# A helical binder against the loops of a bacterial phosphoesterase

An arginine set between two glycines stands out in the loops that form this site on a bacterial phosphoesterase, offering a positive charge on a stretch of exposed backbone.

Target sequence: MKVVVFSDTHLNHVNRDLERLCDRYCREADLVIHLGDWVRAPVLDFFEQYPLEGVCGNMDDAVLRSRLPDRKVLHLNGHRVGIVHGWGPGGDLRARLRGEFSGVEAILYGHTHLPFKGTEDGVFWMNPGSVFSGRGRVRSSLAILHLGPTIDGEIVEL

Starting binder, an 87-residue miniprotein: HPLTQAELNKIHDELFEEFLDLLDEFAEELEEAESEEEQEEVMAYYFEKFFEFYKENASKLTPKYMKDLIIDSTKILELSIEAVLSR

In silico complex, binder last:
């Protein structure tokens, strides 16, 4: 099972770059996940053309908050996967997010704009980074998650 | 009336976003610099601006949250400098 993971798009409307990126990565994905900071409804509407799961981020407006949960546990190819945007300081963020979920094998999060992949205390962690808004010229990224007998994934620098 | 943890997290996230706006200006000017001397001038100017940003906002957070904001912003600042100068 192949999943494409986005976060922190920070778009008010759909643009050609988003269309091109999704044509490349989302057409053949079994699921698309967006971890928040969309930040307007037209972007969510665009992503809904694909099999989609999403959560609300800190910069999302009231319309998006009415349409999206703050966090969710997904059951993907026999794995329990938590998704959440995140909040507050980054230094202990994973420790705080760990407390928000029970019985998950993986947690996908955003918020920091910093890509991350690693296993901590038996949980697989992934942050795809920010897909279009590499703040301060930090490179943009997305993630690809592979759900086979084990959970694995990669960060794709854009 | 002490602020709750939820209120402090929200203030931290809003301030971090404001820092990122300043970081975008810094990265653009650093990228446009044509010599090491110009790069040093851009860095000196913006490091003073970052310092003033922290000073102007210090009363909005607890000392712990202010330290955490500085840690978070310093991490991305280092990555920004690396990204711009390695191109």
């Amino acid at each position: 099972m192949k999943v494409v993971v986005f976060s922190d798009t920070h778009l008010n409307h759909v643009n050609r770059d988003l269309e091109r990126l999704c044509d490349r990565y989302c057409r053949e994905a079994d699921l698309v996940i967006h971890l928040g900071d969309w930040v307007r409804a037209p972007v969510l509407d665009f992503f809904e053309q694909y099999p989609l799961e999403g959560v609300c981020g800190n910069m999302d407006d009231a319309v998006l908050r009415s349409r999206l949960p703050d966090r969710k546990v997904l059951h993907l190819n026999g794995h329990r996967v938590g998704i959440v945007h995140g909040w507050g300081p980054g230094g202990d963020l994973r420790a705080r997010l760990r407390g928000e979920f029970s019985g998950v094998e993986a947690i996908l999060y955003g918020h920091t704009h910093l890509p991350f992949k690693g296993t901590e205390d038996g949980v697989f962690w992934m942050n795809p980074g920010s897909v279009f808004s590499g703040r301060g010229r930090v490179r943009s990224s997305l993630a690809i998650l592979h759900l086979g007998p084990t959970i694995d994934g990669e960060i794709v620098e854009l | 009336h002490p602020l709750t943890q939820a209120e402090l997290n929200k203030i931290h996230d809003e301030l971090f976003e404001e820092f990122l706006d300043l970081l975008d200006e810094f990265a653009e000017e650093l990228e446009e610099a044509e010599s090491e001397e110009e790069q040093e001038e851009v860095m000196a100017y913006y490091f003073e601006k970052f310092f003033e940003f922290y000073k102007e906002n210090a009363s909005k957070l607890t000392p712990k949250y202010m330290k955490d904001l500085i840690i978070d912003s310093t991490k991305i600042l280092e990555l920004s400098i690396e990204a711009v100068l390695s191109r």

All structures and binding outcomes here came from prediction, and none was measured.

That arginine, the target's R135, initially formed salt bridges with E17, D21 and D24 on the binder's helix 1. Further back along that helix, D13 hydrogen-bonded to the target's N58, H111 and G88 backbone. Helix 3 lay against the target's P89 and, farther along, its G136 and R137. Each round mutated the binder, starting from the best design so far and ranking the result against it.

## The edge of helix 3

Round 1, K75R, ranked about level and was not kept. The lysine on helix 3 had no steady partner, whereas the arginine lay against the target's L114, a contact that brought no evident benefit.

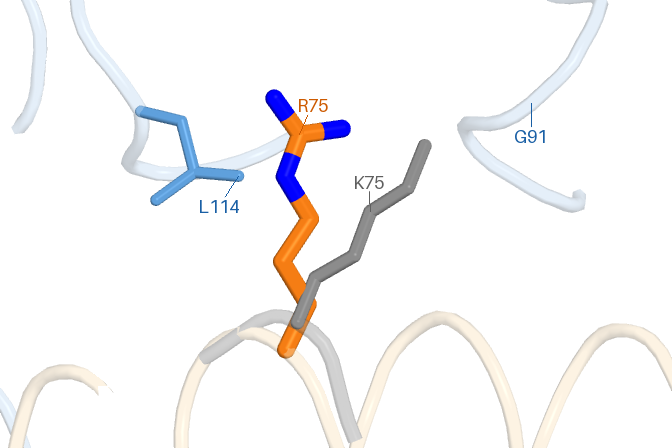
K75R near the target's G91 and L114, with the old side chain gray, the new one orange and target residues blue. These views use one predicted model apiece and draw its polar contacts as dashes; some don't hold up in repeat predictions, and the text doesn't count them.

## Along helix 1

Round 2 introduced A27D, which ranked higher and was carried forward. The alanine had rested on the target's G136 and R137, while the aspartate met V138 and formed a salt bridge with R139. The pose shifted, bringing the binder's F16 onto T112 and L20 onto H113, and E17 lost its bridge to R135. The new charge pair plausibly favored this seating, though the added packing may also have helped.

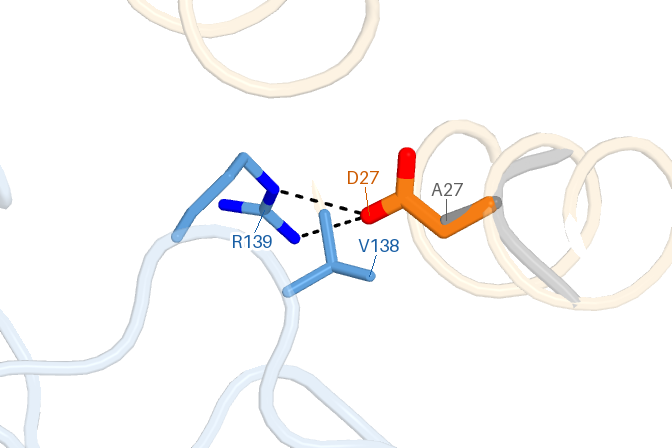
A27D with the target's V138 and R139, the old binder laid onto the new pose.

With E17I, round 3 ranked far lower. The glutamate had touched the target's M59 while sitting near D8 and D37, whose negative charges might be expected to repel it. The isoleucine met T112 and L114 in a different pose, so removing an apparent repulsion did not simply improve the existing fit.

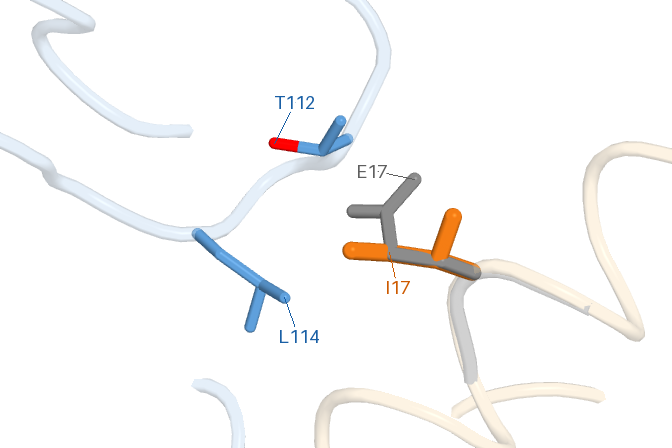
E17I with the target's T112 and L114, the old binder laid onto the new pose.

L23Y ranked lower in round 4. The leucine had lain against the target's R139, but the tyrosine only grazed V138. The binder's D27, I76 and S80 also lost contacts with R139, suggesting that the ring disturbed the arginine's surroundings.

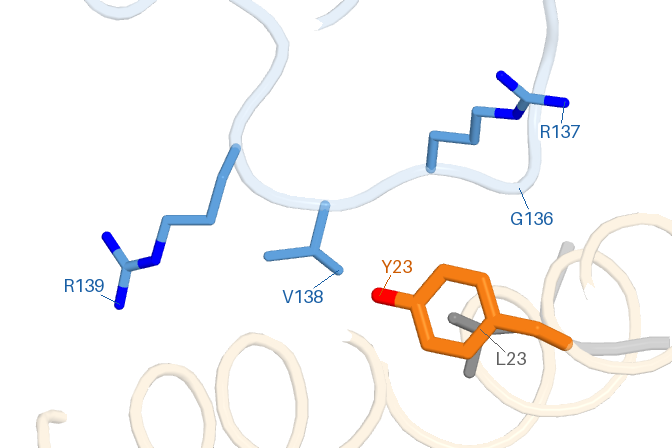
L23Y beside the target's G136, R137, V138 and R139.

Round 5 combined F16Q+D24N and ranked far lower. F16 had covered the target's T112, and D24 had touched S133, hydrogen-bonded to the G134 backbone and paired with R139. The variant had no reliable predicted placement. Losing either the aromatic ring or the charge could have been responsible.

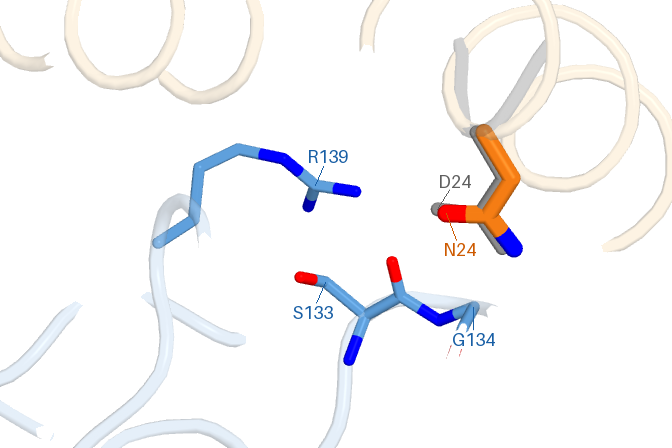
D24N near the target's S133, G134 and R139, the variant laid onto the earlier pose.

## The glycine and proline loop

N9M+D72F, in round 6, ranked lower. On helix 1, the methionine extended the asparagine's contact with the target's G88 to P89 and R96. On helix 3, the phenylalanine traded the aspartate's P89 contact and G90 backbone hydrogen bond for packing on G90, G91 and L114. The binder's D68 took up backbone bonds nearby, so the contacts offered no clear explanation.

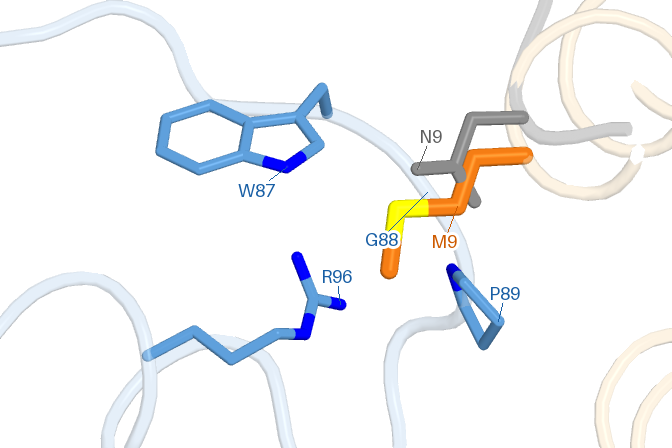
N9M with the target's W87, G88, P89 and R96.

## The arginine loop and its neighbors

Round 7 paired E28D+I76V, ranked higher and became the best design so far. On helix 1, the shorter D28 kept the salt bridge to the target's R135, lay against that residue and hydrogen-bonded to its backbone. On helix 3, V76 retained L114 and R139 but let go of H113. The binder's E32 also reached R135, and A83 met V138. A closer fit to the loop seemed likely, although neither mutation was tested alone.

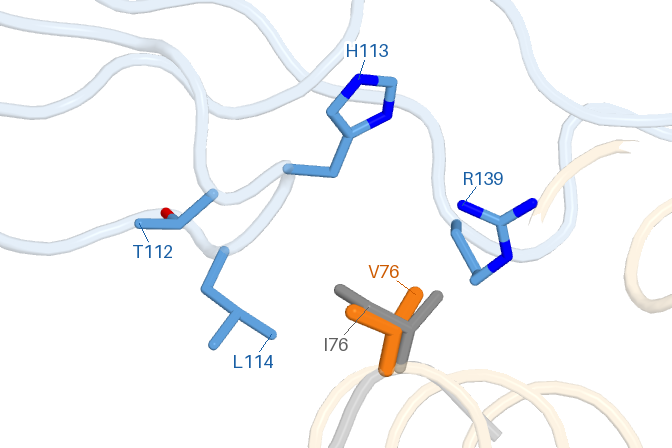
I76V among the target's T112, H113, L114 and R139.

E32N+L79Y left the ranking about unchanged in round 8 and was set aside. The asparagine gave up the glutamate's bridge to the target's R135, and D28 lost its backbone bond. On helix 3, the tyrosine added L114 and P115 to the leucine's contact with R139. These effects may have been small or may have cancelled.

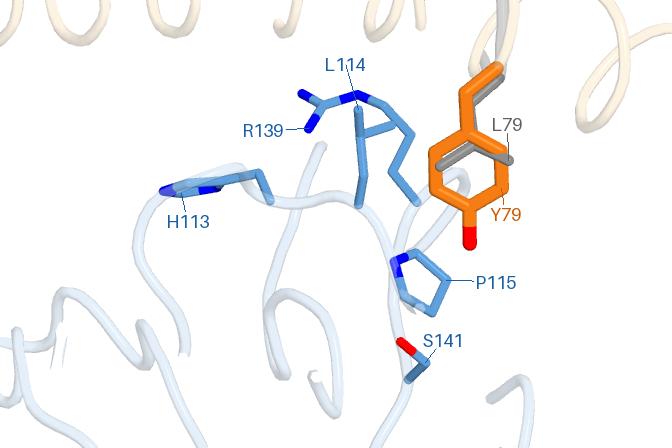
L79Y with the target's H113, L114, P115, R139 and S141.

Round 9, E32D, also ranked about the same and was not adopted. Both acids paired with the target's R135, so side-chain length seemed to matter little at this point on helix 1.

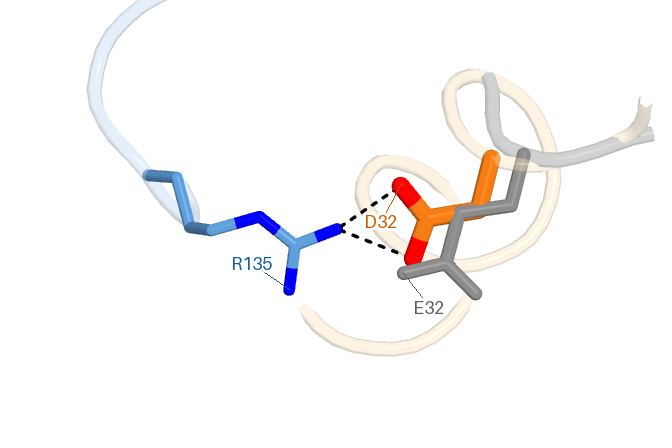
E32D beside the target's R135.

## The interface face of helix 1

In round 10, L20P+D27Y ranked far lower. L20 had rested on the target's H113, while D27 had touched V138 and paired with R139. No dependable pose emerged. Proline lacks the backbone hydrogen that a helix needs, and tyrosine lacks the charge, so either was a plausible cause.

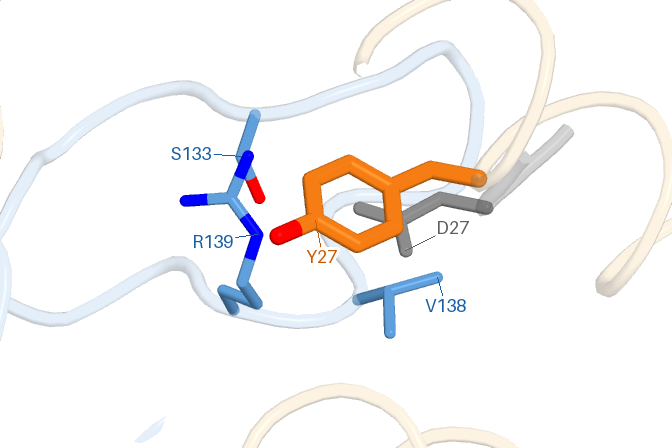
D27Y near the target's S133, V138 and R139, the variant laid onto the earlier pose.

F16R+D27A ranked far lower in round 11, again without a trustworthy pose. It replaced the ring on the target's T112 with a positive charge and removed the acid facing V138 and R139. Round 2 had already favored aspartate over alanine at 27, which left the cost of F16R uncertain.

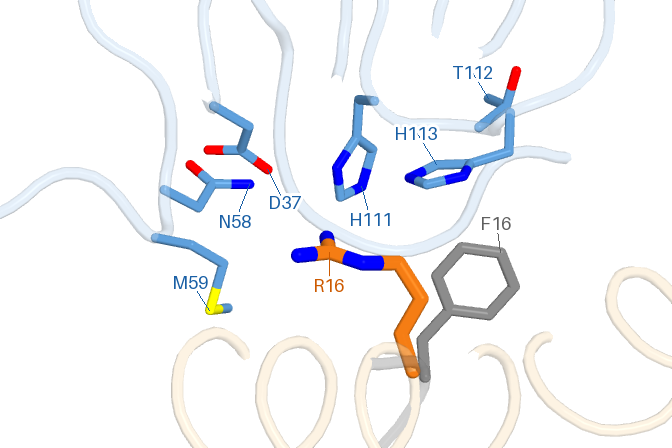
F16R near the target's D37, N58, M59 and H111 to H113, the variant laid onto the earlier pose.

## The valines of helix 3

Round 12 brought V76T+V84I and a far lower ranking. The threonine kept the valine's contact with the target's L114 but lost R139, and the isoleucine did not hold the contact V84 had made with V138. Added polarity at 76 or added bulk at 84 may have spoiled the packing.

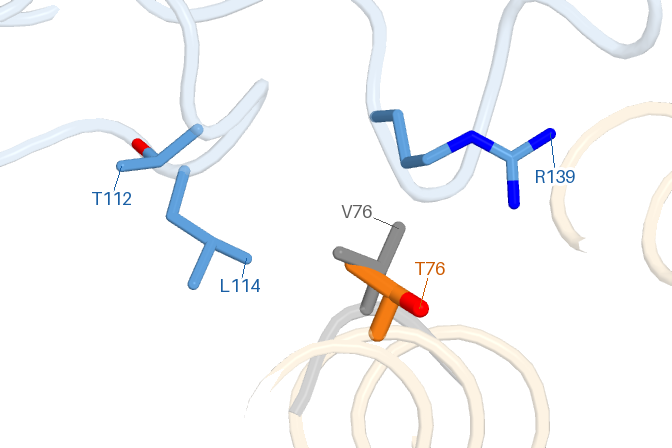
V76T with the target's T112, L114 and R139.

## Where helix 1 meets the arginines

E31F, in round 13, ranked roughly level and was left behind. The glutamate had only brushed the target's G136 and V138, whereas the ring lay on R137. The binder's E32 switched from R135 to R137 and D28 lost its backbone bond, an exchange with no net advantage.

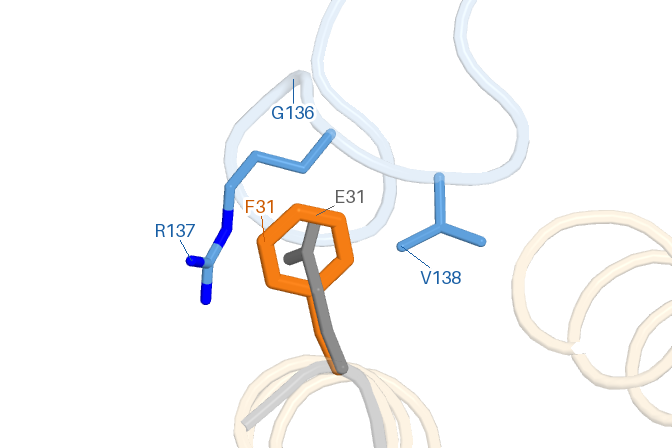
E31F beside the target's G136, R137 and V138.

Round 14 tried L23W, which ranked far lower. Tryptophan touched the target's R139 as leucine had, but the binder's D24 came off G134, D27 came off V138 and D28 lost its backbone bond to R135. Like tyrosine, it was probably too bulky to let its neighbors settle.

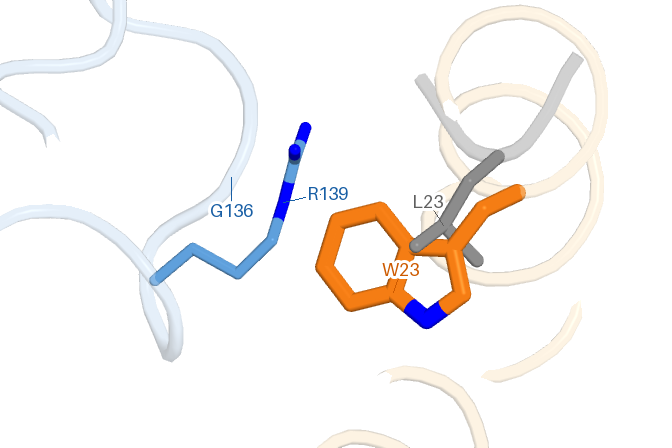
L23W with the target's G136 and R139.

For L23A+D28A in round 15, the ranking was far lower. A23 scarcely reached the target's R139, and A28 retained none of the aspartate's hold on R135. The binder's E32 also lost R135, and V76 lost L114. Either truncation could have loosened the fit.

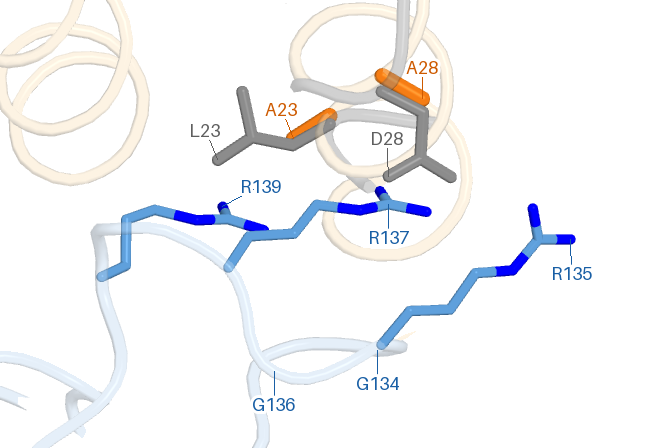
L23A+D28A along the target's G134 to R137 and R139.

## The polar patch at N58 and H111

D13Q, in round 16, ranked far lower. The aspartate on helix 1 had hydrogen-bonded to the target's N58, H111 and G88 backbone, and with glutamine the binder could not be placed with confidence. Glutamine can also form hydrogen bonds, so this patch probably depended on aspartate's short reach, its charge or both.

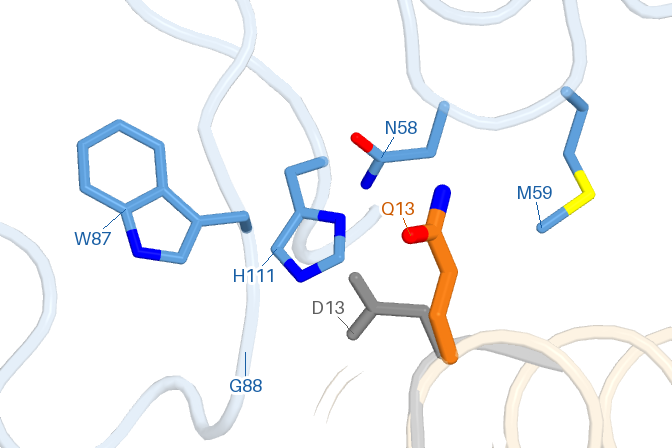
D13Q near the target's N58, M59, W87, G88 and H111, the variant laid onto the earlier pose.

## Both helices at the arginine loop

Round 17 changed helix 3 with Y65L+S80Y and ranked far lower. L65 still lay on the target's P89, but Y80 met V138 in place of the serine's hydrogen bond to R139. The binder's L23 and D24 lost contacts with R139 too. Crowding at 80 was a reasonable suspect, though it was not isolated.

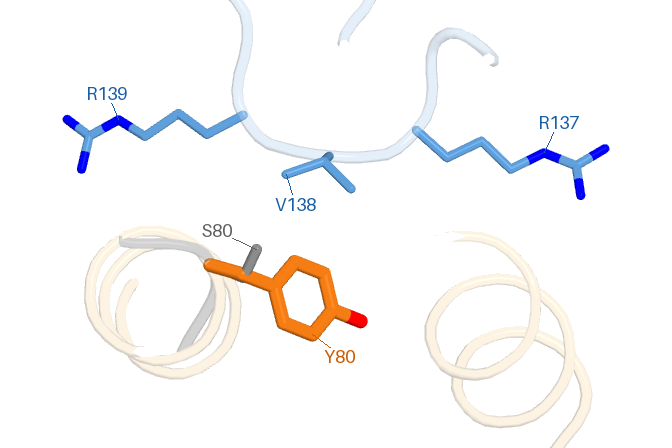
S80Y with the target's R137, V138 and R139.

D28Q+E31Y ranked far lower in round 18. The glutamine still touched and hydrogen-bonded to the target's R135, but lacked the aspartate's salt bridge and backbone bond, and the binder's E32 lost its bridge as well. Y31 merely skimmed R137. Since phenylalanine had been tolerated at 31, the lost acid at 28 seemed the likelier cause.

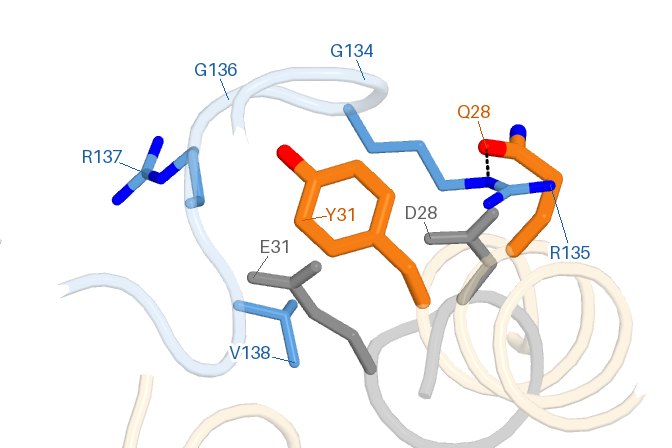
D28Q+E31Y along the target's G134 to V138.

## What the target wants from a binder

The best design overall came from round 7 and carried A27D+E28D+I76V. It ranked far higher than the start, with a confidently predicted interface.

Final sequence: HPLTQAELNKIHDELFEEFLDLLDEFDDELEEAESEEEQEEVMAYYFEKFFEFYKENASKLTPKYMKDLIIDSTKVLELSIEAVLSR

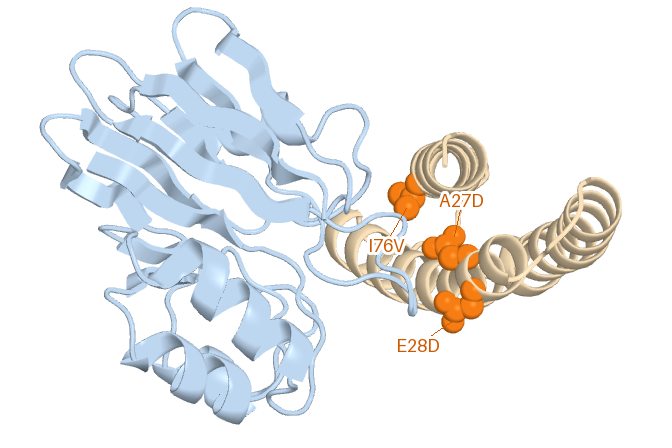
The final complex, with the target pale blue, the binder pale orange and side chains that differ from the start as orange spheres.

The predictions favored short acids along the binder's helix 1: D13 at the target's N58, H111 and G88, D24 and D27 at R139, and D28 at R135. Single mutations supported D13 and D27, while the evidence for D24 and D28 came from paired changes.

They also favored closely fitted packing, with the binder's L23 and a small, polar S80 against R139, V76 against L114 and R139, and V84 against V138. F16 on T112 and L20 on H113 completed the modelled surface, although neither was changed alone. Binder positions 31, 32 and 75 tolerated the single mutations tried, without gain.

The predictions argued against aromatic bulk at 23 and probably at 80, against neutralizing the central acids, and against swapping E17 for isoleucine despite its acidic neighbors on the target. Larger side chains often found new contacts, but the designs that rose in rank presented short carboxylates to the target's arginines.